# Side-chain changes in a minibinder against Sm D2

A methionine lies among leucines on the β-strands of small nuclear ribonucleoprotein Sm D2, a core spliceosomal protein and the target of this 82-residue helical minibinder. All structures and binding outcomes here are computed, and only experiments could confirm them.

Target sequence: MSLLNKPKTEMTPEELQKREEEEFNTGPLSVLTQSVKNNTQVLVNCRNNKKLLGRVKAFDRHCNMVLENVKEMWTEVPKSGKGKKKSKPVNKDRYISKMFLRGDSVIVVLRNPLITGK

Starting binder: MSELEEVKMETKMWFSMLSSSVEQGIRFGEEALRQVKANYRFSRARGDEDIAYRLRLIIEALRERIRELRRELRRERRRASQ

Initially, binder helix 1 lies across target M73, L43 and K51, helix 2 follows the target from V108 to L114, and helix 3 meets target R47 and I107. Each variant is made from, and compared with, the best design so far, called the baseline.

## 1. M17A and L55H

When M17A and L55H are introduced into the starting design, predicted binding declines sharply. Binder M17 spans target M73, N91 and D93, whereas alanine reaches only M73. Binder H55 keeps the leucine's contacts with target I107 and V108 but sets a polar ring against them. Either change could be responsible, and neither is kept.

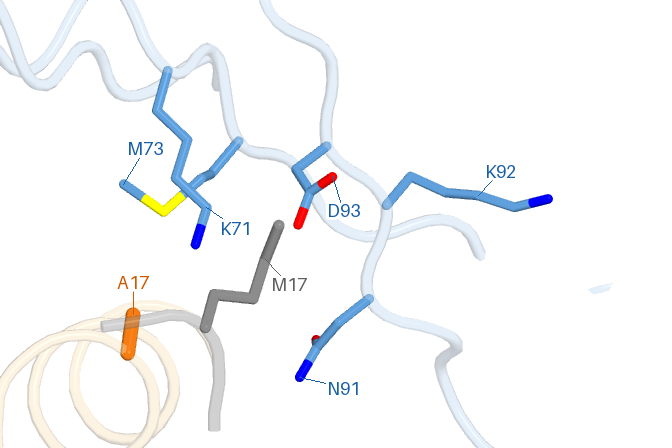
M17A, with the old side chain in gray, the new one in orange, and target residues including M73, N91 and D93 in blue. Only one of the repeated predictions is pictured each time, with dashes for its possible hydrogen bonds; the text goes by what most predictions agree on, which may be fewer bonds.

## 2. L18V and L55A

In predicted binding, the L18V/L55A variant is essentially unchanged. Binder position 18 exchanges target L43 and M73 for L114, and A55 only grazes target I107 and V108. Binder I51 now meets target I107, which may compensate. The starting design remains the baseline.

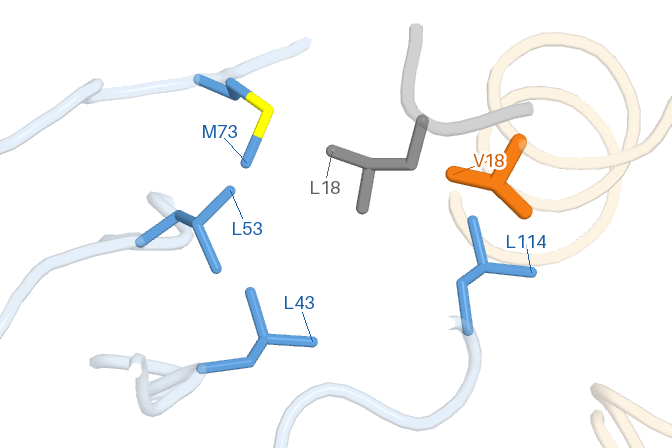
L18V with target L43, L53, M73 and L114.

## 3. E31S and F42Y

With E31S and F42Y in place, the binder is predicted to outperform the baseline. Serine, like glutamate, rests against target P113, while tyrosine keeps target P28 but gives up L4 and G27. Removing a charge beside the nonpolar proline may help, though the contacts offer no clear explanation. Both changes are carried forward.

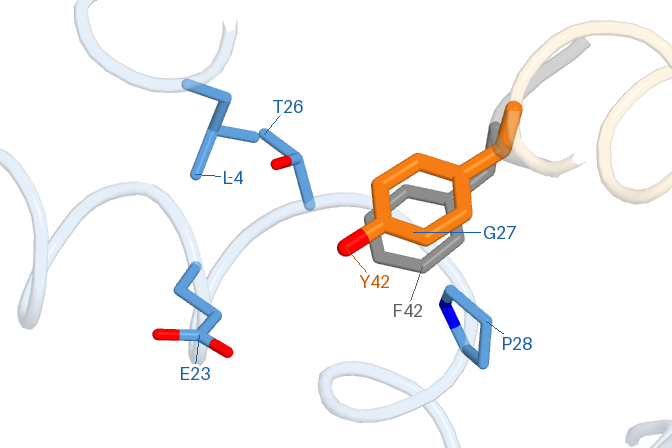
F42Y with target L4, G27 and P28.

## 4. L18Q and R46S

When L18Q and R46S enter the baseline, computed binding declines steeply, and the complex cannot be modelled reliably. Binder L18 had contacted target L43 and M73, a nonpolar surface ill suited to an amide. That seems a likelier cause than losing binder R46, which sat near the like charge of target R19, but the effects are not separated. Both changes are dropped.

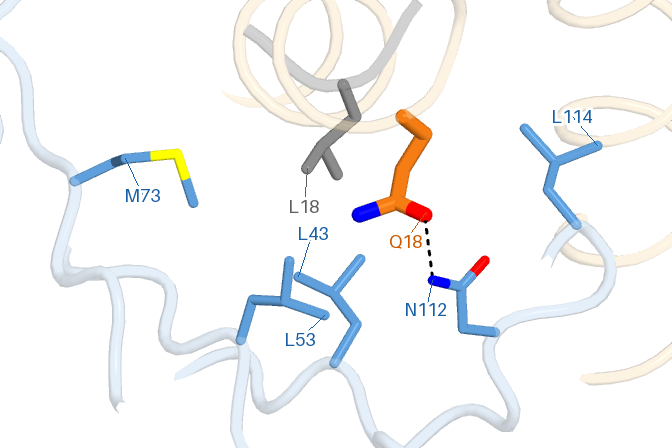
L18Q with target L43, L53 and M73.

## 5. M17K and S31W

The M17K/S31W variant is severely impaired in predicted binding and is discarded. Its placement on the target is uncertain, so only the old contacts offer clues. Lysine would bring a charge against target M73, and tryptophan may be too large for the serine's place beside target P113.

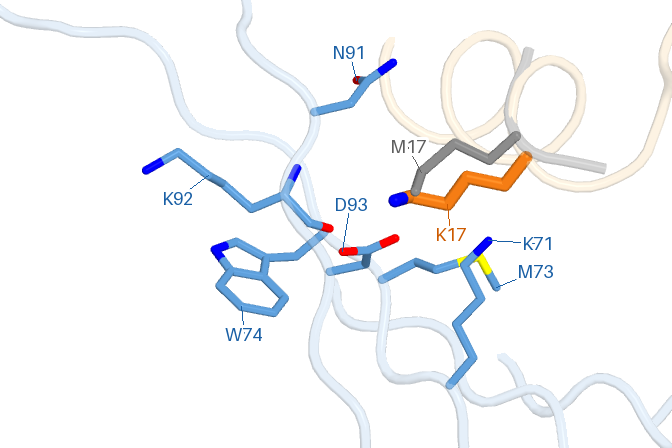
M17K, superimposed on the earlier design's pose, with target M73, N91 and D93.

## 6. M17F and L18Y

With M17F and L18Y in place, the binder is expected to fall far short of the baseline. Phenylalanine retains the methionine's partners and adds target K71, while tyrosine keeps target L43 and trades M73 for L53. These contacts do not explain the loss, although two adjacent rigid rings may fit poorly around target M73. Neither is retained.

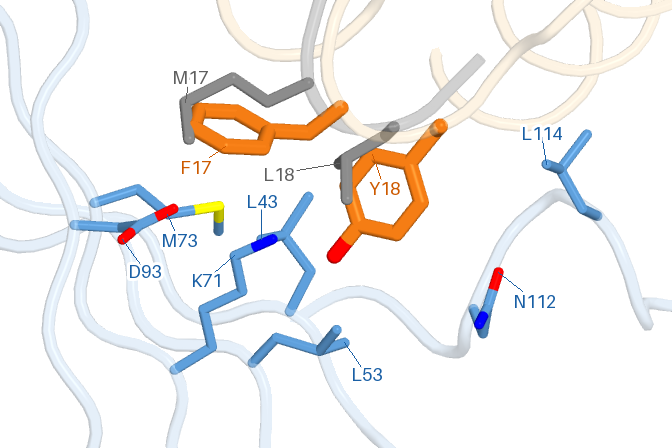
M17F and L18Y with target L43, L53, K71 and M73.

## 7. S31L and N39I

Introducing S31L and N39I greatly weakens predicted binding and leaves no dependable bound arrangement. In the baseline, which stands, binder S31 touches target P113 and binder N39 touches target V108. Both partners are nonpolar, so the result suggests that size and shape matter here as well as hydrophobicity.

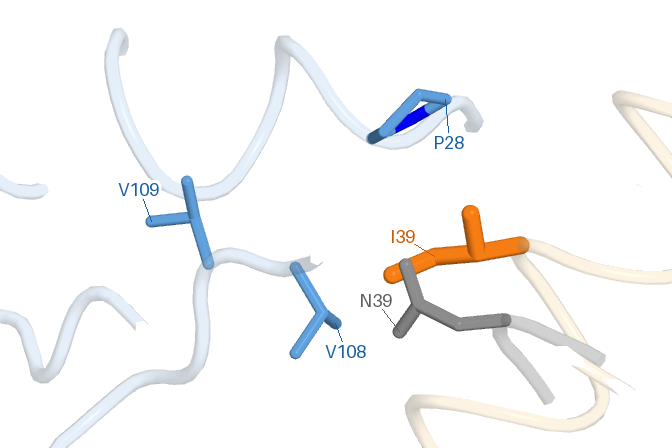
N39I with target P28, V108 and V109.

## 8. M13F and Y42F

Modelled binding of the M13F/Y42F variant is about the same as the baseline's. Binder F13 keeps target W74 and N91 but exchanges M73 for K92, and binder S16 and M17 lose their hold on target N91. Either ring at binder position 42 contacts target P28. The changes may be harmless or may offset each other, and neither is adopted.

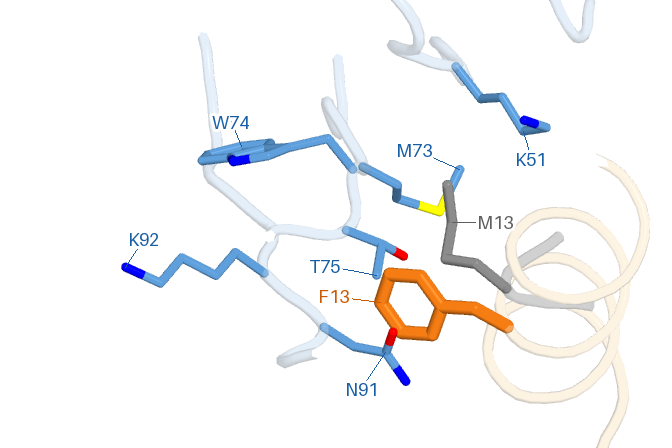
M13F with target M73, W74, N91 and K92.

## 9. V36M and I51V

Carrying V36M and I51V, the binder is predicted to underperform the baseline by a wide margin, with no trustworthy model of the complex. Binder V36 had rested on target L110, where a longer methionine may not fit. Binder I51 only brushed target R47, V106 and I107, so shortening it might instead disturb the binder's own packing. The baseline stays.

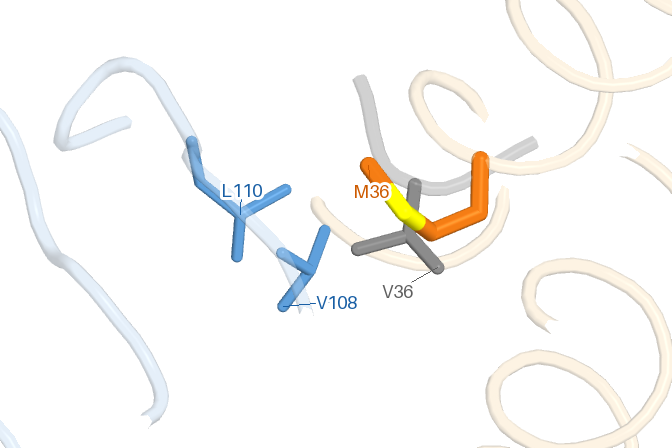
V36M with target V108 and L110.

## 10. E10G and A45N

When E10G and A45N are introduced, predicted binding holds roughly steady. Glycine gives up the salt bridge to target K51 and the contact with target N49, while binder position 45 has no persistent partner before or after. The salt bridge appears dispensable, as exposed ion pairs often are. Neither change is carried forward.

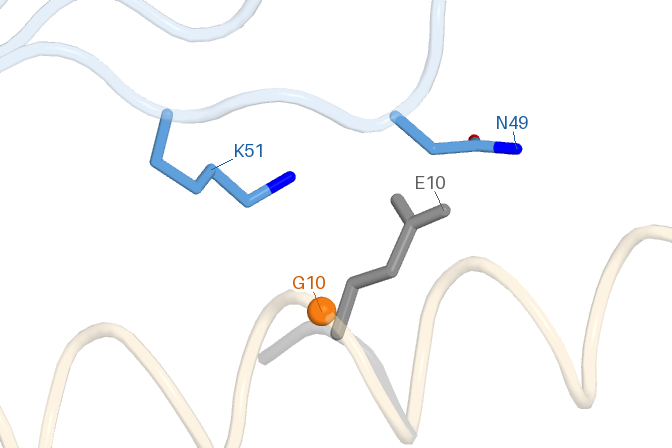
E10G with target N49 and K51.

## 11. W14I and A32W

The W14I/A32W variant shows improved computed binding. Binder I14 keeps target L43 and K51 and exchanges L110 for M73. Where alanine scarcely reached target L110, binder W32 covers target L43, L110 and P113 and hydrogen-bonds to the R111 backbone. Binder L18 and F28 lose contact with target L43. The smaller residue on helix 1 plausibly makes room for the ring on helix 2, and the pair joins the baseline.

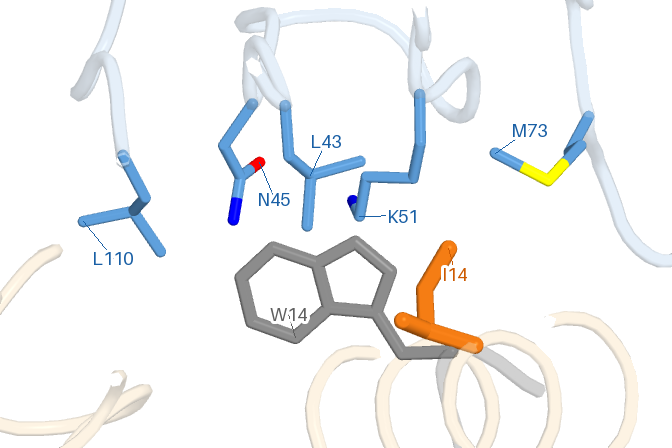
W14I with target L43, K51, M73 and L110.

## 12. L18I and Q24E

With L18I and Q24E in place, the binder is predicted to underperform the baseline. Binder position 18 shifts from target M73 to L53, and E24 gains a contact with target L114. Binder I14 also loses target M73, and binder S16 its hydrogen bond to target N91. Poorer coverage of that methionine may contribute, and the variant is set aside.

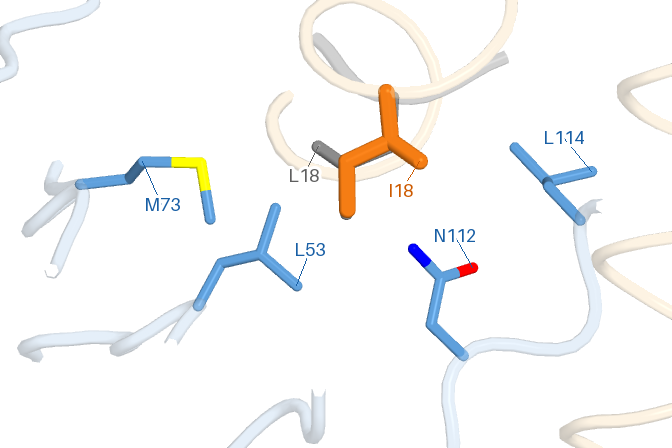
L18I with target L53, M73 and L114.

## 13. M13F and R54H

When M13F and R54H are added, modelled binding declines sharply. Binder F13 loses target W74 and T75 while gaining K92, and binder M9, S16 and M17 lose target V77, N91 and D93, respectively. Histidine keeps target I107 and removes a like-charge pairing with target R47. Because M13F was tolerated in variant 8, the cause could be R54H or the phenylalanine's altered surroundings. Both changes are dropped.

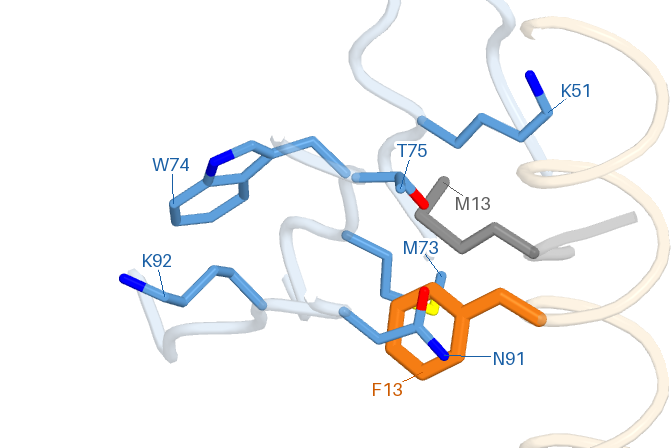
M13F with target M73, W74, T75 and K92.

## 14. W32R and Q35D

Predicted binding of the W32R/Q35D variant is greatly impaired, and no convincing bound structure emerges. Binder W32 and Q35 both lay against target L110 and hydrogen-bonded to the target R111 backbone. Charged replacements are probably costly to bury there, and aspartate cannot donate a hydrogen bond as glutamine can. The baseline is retained.

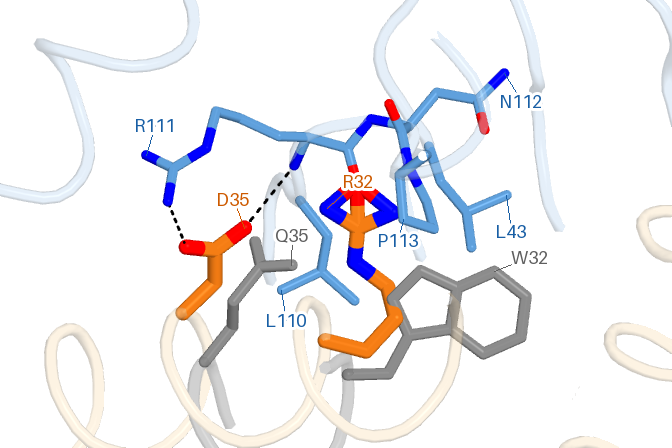
W32R and Q35D with target L43, L110, R111 and P113.

## 15. F28L and W32F

With F28L and W32F in place, the binder is computed to outperform the baseline. Binder F32 still covers target L43, L110 and P113, suggesting that this packing matters more than the tryptophan's lost hydrogen bond. Binder L28 keeps target P113 and, along with binder R27, gains target L114. Binder L18 adds target L53, although binder I14 and M17 lose target M73 and D93, respectively. Both changes are kept.

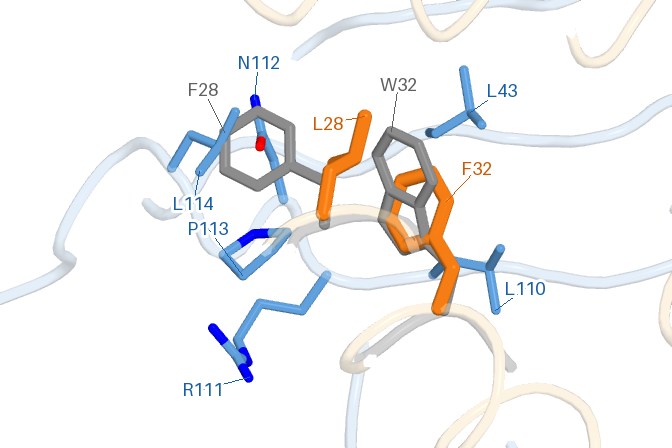
F28L and W32F with target L43, L110, P113 and L114.

## 16. E10Y and L18T

When E10Y and L18T are introduced, predicted binding declines. Tyrosine replaces the salt bridge with packing against target N49, K51, W74 and T75 and a hydrogen bond to the T75 backbone. Threonine keeps target M73 but loses L53. Its hydroxyl may suit this nonpolar patch poorly, since similarly sized valine was tolerated in variant 2, but the tyrosine could also contribute. Neither change is kept.

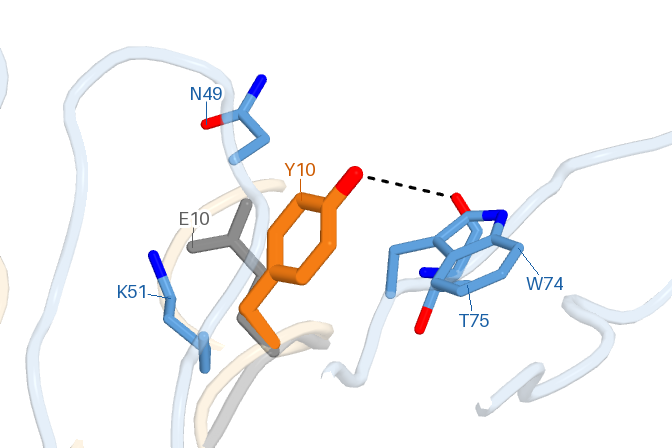
E10Y with target N49, K51, W74 and T75.

## What the predictions favor

The best design is variant 15, which carries W14I, F28L, E31S, A32F and F42Y relative to the start. Its predicted binding is far better than the starting design's, and its interface is modelled with confidence.

Final binder: MSELEEVKMETKMIFSMLSSSVEQGIRLGESFLRQVKANYRYSRARGDEDIAYRLRLIIEALRERIRELRRELRRERRRASQ

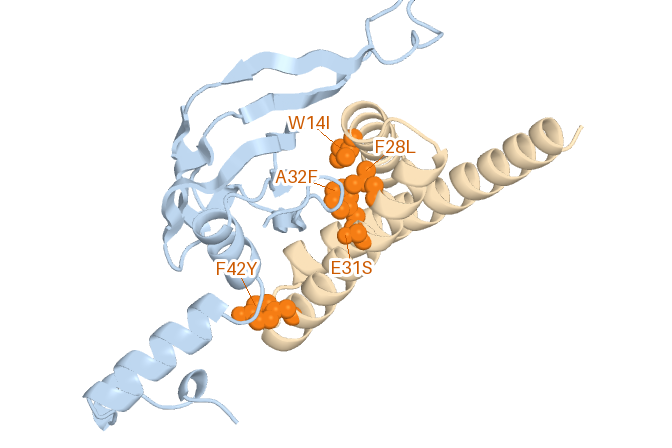
The final complex, with the target in pale blue, the binder in pale orange and side chains that differ from the start as orange spheres.

Because changes come in pairs, preferences at single positions are inferences. On binder helix 2, the predictions favor an aromatic residue at 32 over target L43, L110 and P113, with the smaller isoleucine at neighboring position 14 of helix 1. The best combination has binder F32 alongside L28 and a small S31 near target P113. It retains binder Q35 for its hydrogen bond to the target R111 backbone, compact V36 and N39 against target L110 and V108, and a ring at 42 on target P28.

On binder helix 1, they favor flexible methionines at 13 and 17 and leucine at 18, gathered around target M73. The salt bridge from binder E10 and the bulk of binder L55 appear less important.

The predictions argue against charges at binder positions 32 and 35, larger residues at 31 and 36, a tiny, charged or aromatic residue at 17, and polar residues at 18. Overall, they favor closely fitted nonpolar side chains over simply adding bulk or contacts.